The target was a Haloferacaceae response regulator, a protein with a CheY-like receiver domain and a winged-helix DNA-binding domain. The site was a largely helical surface where nonpolar side chains lay among charged ones.

Target sequence used: MTLTAADVPLKRPTVLVADDEVALTDSIAVWLSDSYRVRTAYDGHEALREFGPSVDIVLLDRHMPGLSGEHVMARLNEMSANPQAALLTATSTDDFRSEVDELGFDAYLTKPISKTELLGVVSDLAAAASESAQH

Starting minibinder, 69 residues: SEKYLDKWLKLLERQGIGPEDYDIEPLLEYQRRLDDPNLSEEERNEIEGEFGQHVLRIIREYKKRKAQQ

Folding the sequences together gives this model.
Amino acid sequence: MTLTAADVPLKRPTVLVADDEVALTDSIAVWLSDSYRVRTAYDGHEALREFGPSVDIVLLDRHMPGLSGEHVMARLNEMSANPQAALLTATSTDDFRSEVDELGFDAYLTKPISKTELLGVVSDLAAAASESAQH
Amino acid sequence: SEKYLDKWLKLLERQGIGPEDYDIEPLLEYQRRLDDPNLSEEERNEIEGEFGQHVLRIIREYKKRKAQQ
């Protein structure tokens, strides 16, 4: 799909990517930029500052200095924000899966992140975000 | 159309990594593969993914060298 100036802003989802590895965060932003508006953050506090009502999707690294991805998600829940959310993780989360699910993460991406898997997950989250806006 | 390479060169520059810090030839080769007019969308996404992974390796190696100084 080719995005043009004729595409109304209300239909192009906004993705916030938060990971303390700057190179990874910026690479993800490059991969997403053809189809999405992308904001970046490099720690949990910055993620909260960059978040706003226009953000439809958050991709949160689990292990960030200061506030973890789980802590950021808990803070968003306290604000009654309901973005679609994916947790970025280096390993299986079997021991913490139920706790992470209760925080409201909709998807998980395991590092190293491929472009193809990233696009698939974000596309599914974008579809879910559009469905929620209709109701 | 703007070359895909330019997006990654801007990222490297933002990281403080200049042309003297890496071998550009592999990145030029990725761009040549992307210039093939017969690529499917799936092939393009795969090459672009490999391109980004290579740039990540450049950055990680650069930071490792700087940490040793």

Binder helices 1 and 3 faced target residues between E21 and D34, along with I113 and K115. All structures were computed, and every effect on binding was judged from a predicted interface, not measured. Each variant was made from the best design so far, called the baseline.

## G49→Y

Binder G49, in helix 3, only grazed target W31 and K115. Set against the baseline, the tyrosine variant was inferior in predicted binding. It had no reliable pose, but a plausible inference is that the ring needed more room than glycine's position offered.

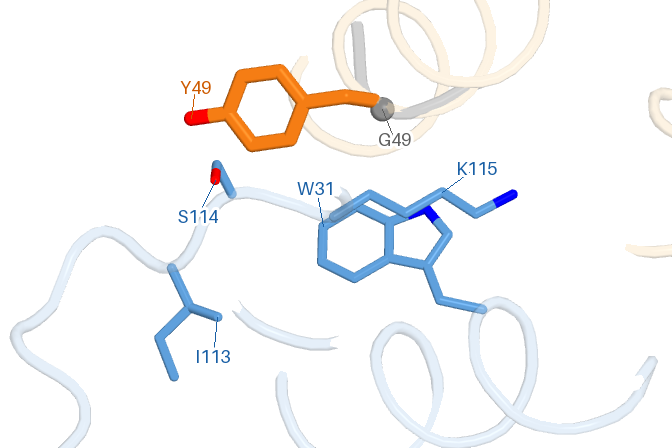
G49→Y overlaid on the earlier pose, with the old residue gray, the new one orange, and target W31, I113, S114 and K115 blue. Only one of the repeated predictions is pictured each time, with dashes for its possible hydrogen bonds; the text counts only contacts that most of the models share.

## R60→Y

Binder R60, in helix 3, formed a salt bridge with target E21. With tyrosine there, modelled binding worsened. The binder could not be placed confidently, perhaps because a neutral ring could not replace the charge pair.

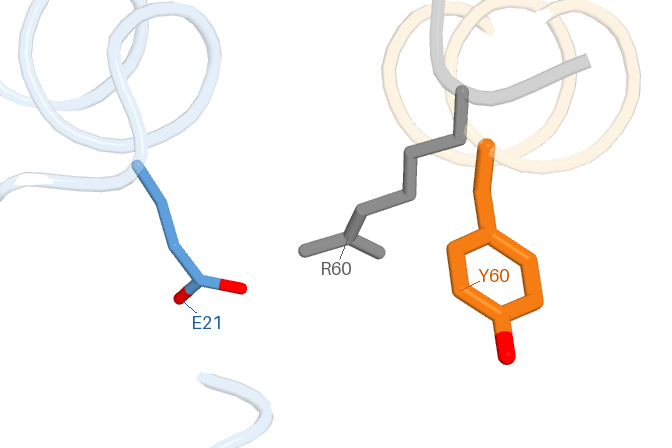
R60→Y beside target E21.

## R14→K

Binder R14, in helix 1, made a salt bridge to target D26. Lysine made the design bind better in the prediction, and it entered the baseline. K14 kept the positive charge but held no steady target contact in this model, so the contacts did not explain the gain.

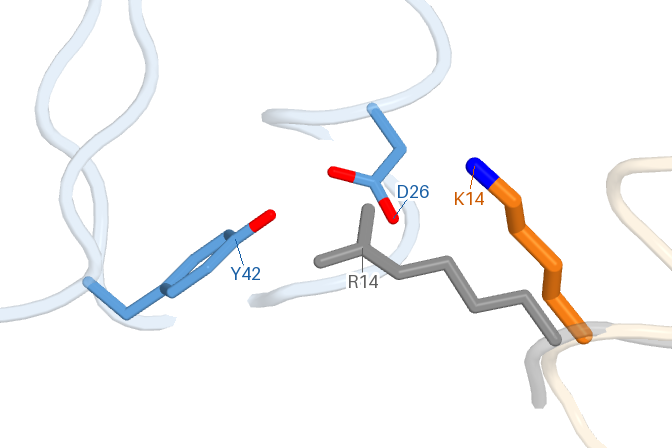
R14→K with target D26 and Y42.

## W8→Q

Binder W8, in helix 1, lay against target S27, V30 and W31. On mutation to glutamine, predicted binding went up sharply, and Q8 was carried forward with K14.

Q8 merely brushed V30, but contacts changed elsewhere. Binder Y4 gained a hydrogen bond to target W31, and binder L11 settled against S27 and V30, while binder E48 lost its backbone hydrogen bond to W31. The bulky tryptophan may have kept its neighbours from seating properly, despite making contacts of its own.

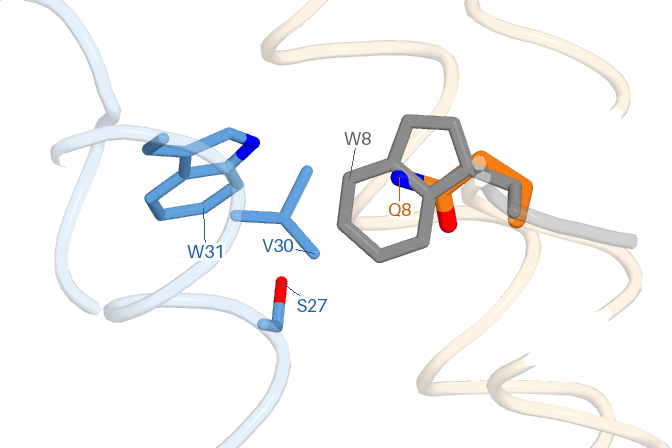
W8→Q with target S27, V30 and W31.

## R60→D

This mutation reversed the charge of binder R60, the partner of target E21. The computed effect on binding was negative, and arginine stayed. D60 made no lasting target contact, probably because it was both short and like-charged with E21.

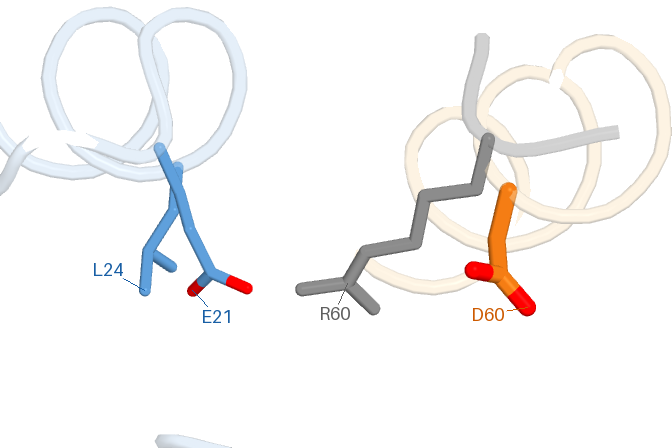
R60→D with target E21 and L24.

## R60→G

Here binder R60 lost the whole side chain that reached target E21. Predicted binding proved far inferior to the baseline's. G60 had no steady contact with the target, and beyond forfeiting the salt bridge, flexible glycine may have loosened helix 3.

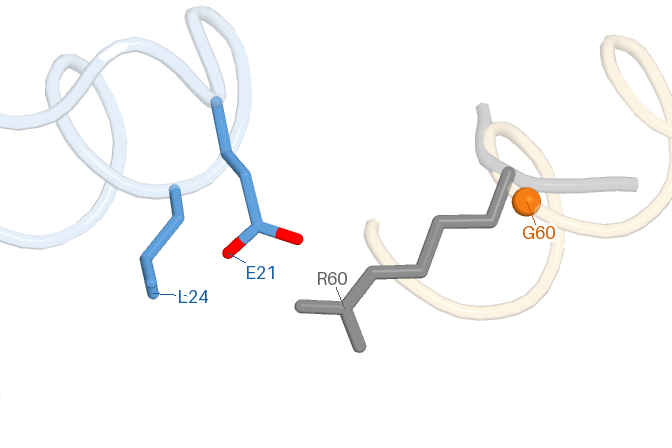
R60→G near target E21 and L24.

## L11→N

Binder L11, in helix 1, rested against target D26, S27 and V30. When it became asparagine, modelled binding worsened greatly. No dependable pose emerged. Asparagine is close to leucine in size but polar, suggesting that this spot needed nonpolar packing.

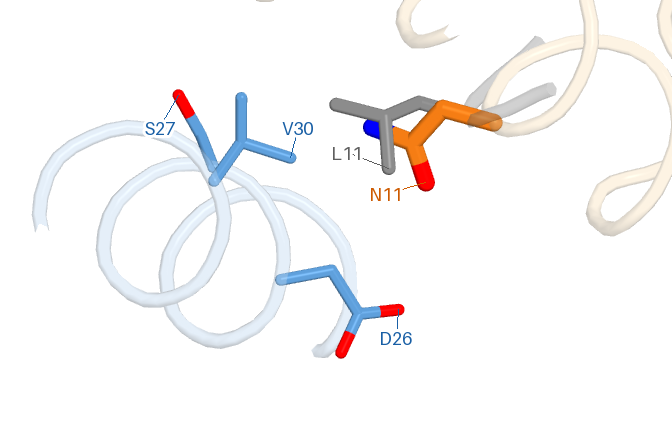
L11→N overlaid on the earlier pose, with target D26, S27 and V30.

## G49→K

Binder G49 had only glancing contact with target W31 and K115. Lysine was predicted to make the design bind far worse, and left its placement uncertain. As with tyrosine, crowding was a likely cause, possibly compounded by a positive charge beside K115.

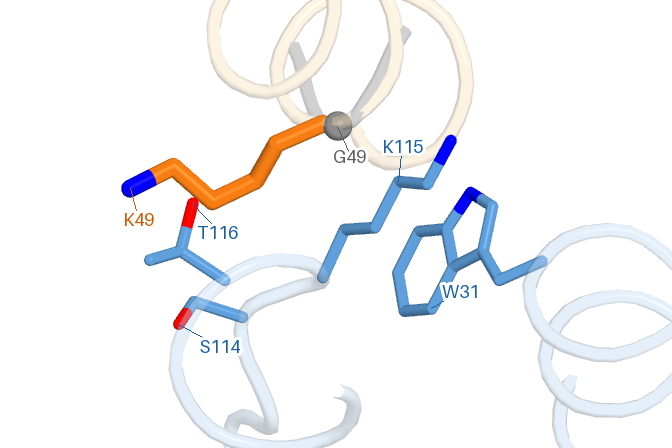
G49→K overlaid on the earlier pose, with target W31, S114, K115 and T116.

## K14→Y

In the baseline carrying Q8, binder K14 packed against target D26, formed a salt bridge with it, and hydrogen-bonded to target Y42. With tyrosine substituted, computed binding went down steeply. There was no trustworthy pose to inspect, but losing the charge that arginine and lysine both offered D26 could account for the drop.

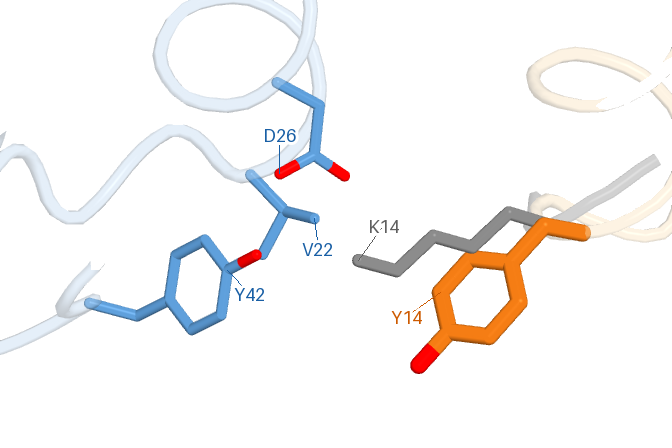
K14→Y overlaid on the earlier pose, with target V22, D26 and Y42.

## L56→E

Binder L56, in helix 3, nestled against target A23, L24 and S27. The predicted effect of glutamate on binding was strongly negative, and no convincing pose was found. Burying a carboxylate on this largely nonpolar patch would probably strip away its water without supplying a countercharge.

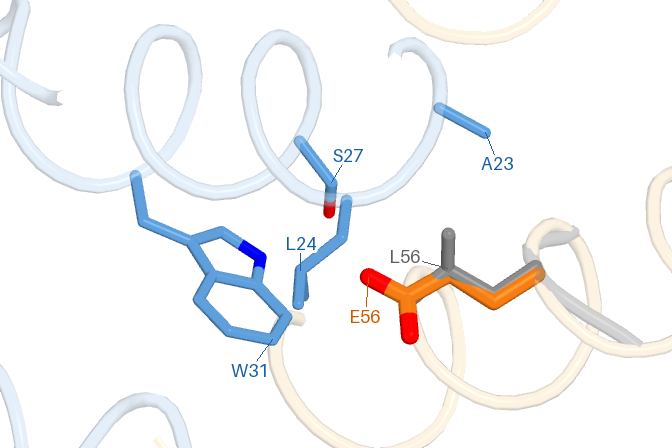
L56→E overlaid on the earlier pose, with target A23, L24, S27 and W31.

## Y30→F

Binder Y30, in helix 2, had no steady target contact. Compared with the baseline, the phenylalanine variant was indistinguishable in predicted binding and was not kept. F30 did not engage the target either, so the hydroxyl apparently mattered little to the interface.

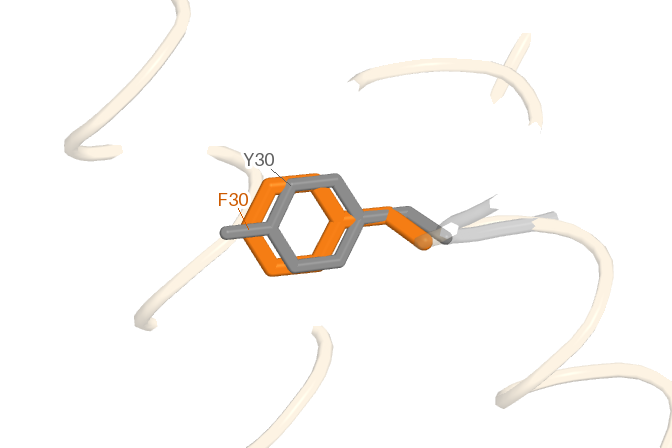
Y30→F, with no target residue near enough to draw.

## R60→L

Leucine replaced binder R60, which was still paired with target E21. Modelled binding deteriorated badly, with no reliable pose. Leucine suits helices well, so the missing positive charge was the simplest explanation shared by tyrosine, aspartate, glycine and leucine.

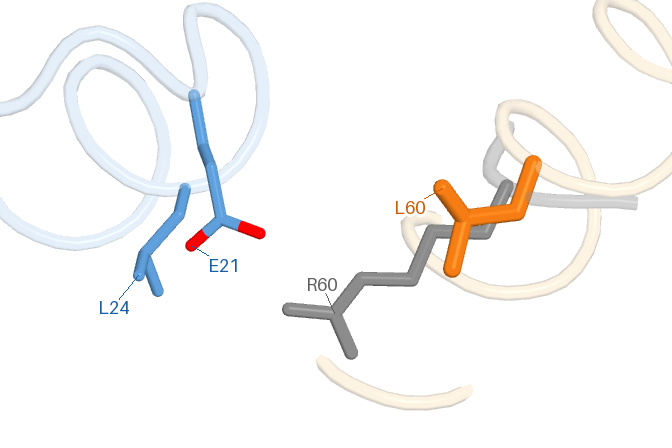
R60→L alongside target E21 and L24.

## N45→T

Binder N45, in helix 3, both hydrogen-bonded to target K115 and packed against it. Threonine made the design a much poorer predicted binder. T45 retained the packing but lost the hydrogen bond, suggesting that its hydroxyl lacked the reach or geometry of asparagine's amide.

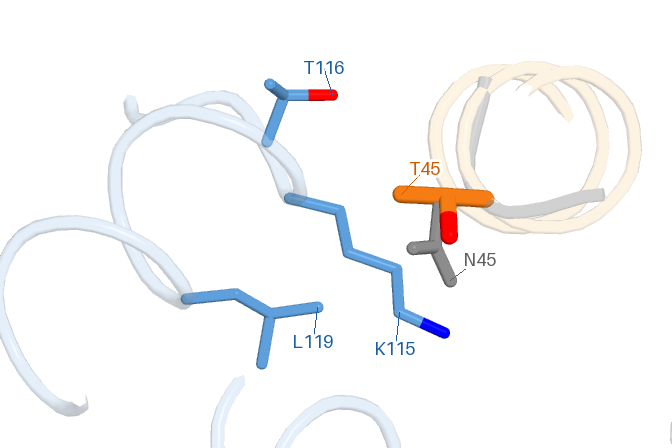
N45→T with target K115, T116 and L119.

## Y4→F

Binder Y4, in helix 1, leaned on target V30 and hydrogen-bonded to W31. With phenylalanine, predicted binding went up, and F4 joined Q8 and K14 in the baseline.

F4 packed against both V30 and W31, and binder E48 regained its backbone hydrogen bond to W31. Removing the hydroxyl may have let the ring sit more snugly while freeing W31 for another partner.

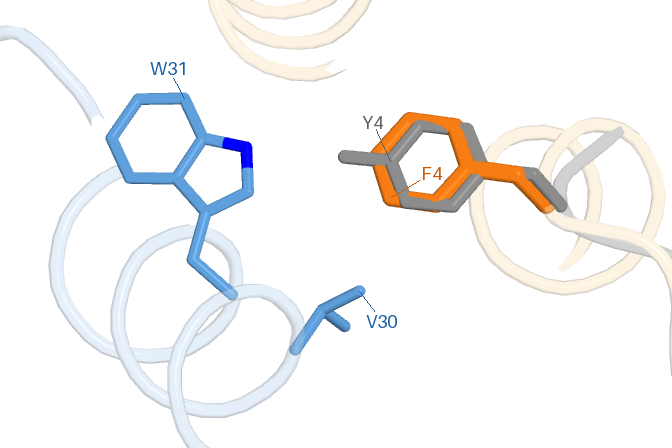
Y4→F with target V30 and W31.

## F4→I

Binder F4, now covering target V30 and W31, was changed to isoleucine. The effect on computed binding was severely negative, and the pose was uncertain. Being hydrophobic seemed insufficient here, since a shorter, branched side chain cannot offer the broad face of phenylalanine or tyrosine.

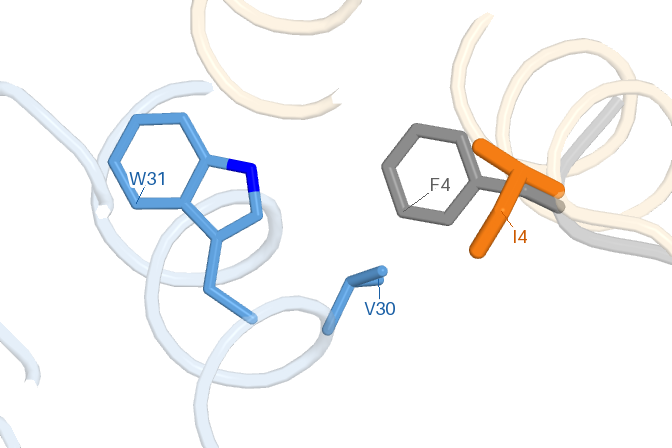
F4→I beside target V30 and W31.

## E48→K

Binder E48, in helix 3, had a salt bridge to target K115 and a backbone hydrogen bond to W31, but sat near the like-charged target D34. The lysine variant fell far below the baseline in predicted binding and could not be placed with confidence. Any relief near D34 was presumably outweighed by turning attraction to K115 into repulsion.

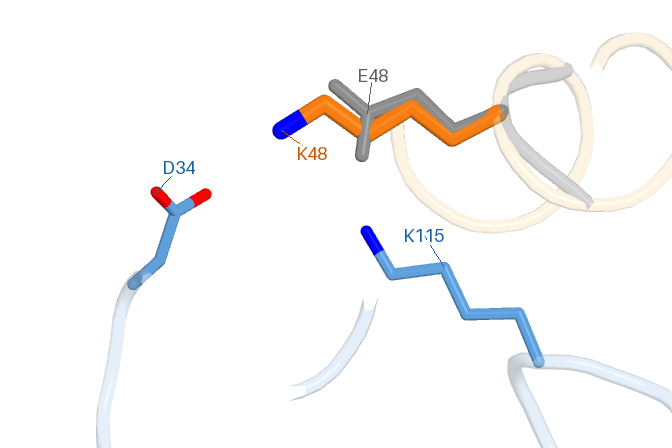
E48→K overlaid on the earlier pose, with target D34 and K115.

## R44→W

Binder R44, in helix 3, made no persistent target contact. With tryptophan in its place, modelled binding worsened greatly, and no dependable pose remained. The contacts did not explain this loss.

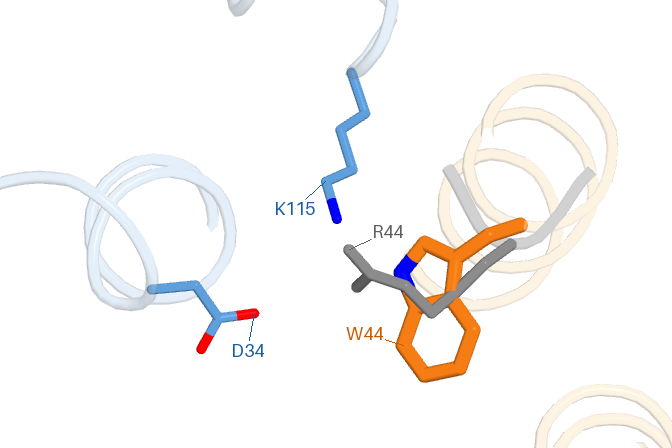
R44→W overlaid on the earlier pose, with target D34 and K115.

## The best design and the target's preferences

The best design combined R14→K, W8→Q and Y4→F. It had a confidently modelled interface and was predicted to bind far better than the start.

Final sequence: SEKFLDKQLKLLEKQGIGPEDYDIEPLLEYQRRLDDPNLSEEERNEIEGEFGQHVLRIIREYKKRKAQQ

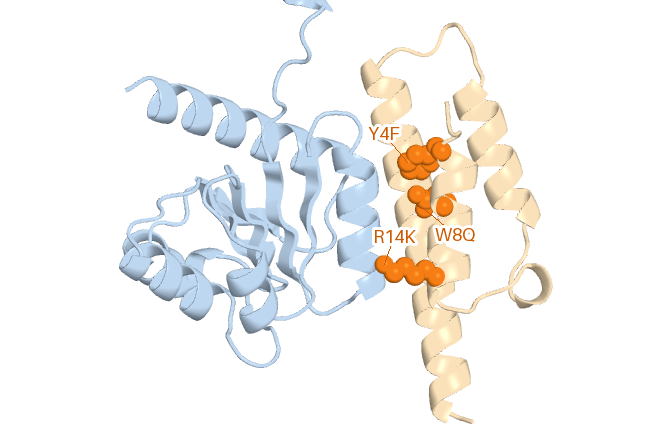
The final complex, with the target pale blue, the binder pale orange, and side chains that differ from the start as orange spheres.

The predictions favored well-fitted nonpolar packing. On the binder, that meant an aromatic ring at position 4, preferably phenylalanine, against target V30 and W31, leucine at 11 against D26, S27 and V30, and leucine at 56 against A23, L24 and S27. Binder I59 also touched target A23, and binder Q53 packed against W31 and hydrogen-bonded to the I113 backbone, though neither position was varied.

Around that packing, they favored complementary polar groups on the binder: lysine at 14 for target D26, arginine at 60 for target E21, and asparagine at 45 and glutamate at 48 for target K115. Binder K7, also unvaried, lay on target V30 and paired with D34.

Elsewhere, the predictions preferred glutamine to tryptophan at binder position 8, arginine to tryptophan at 44, and glycine to either larger residue at 49. They argued against bulk at those positions, polar replacements for the interface leucines, and removing or reversing the paired charges.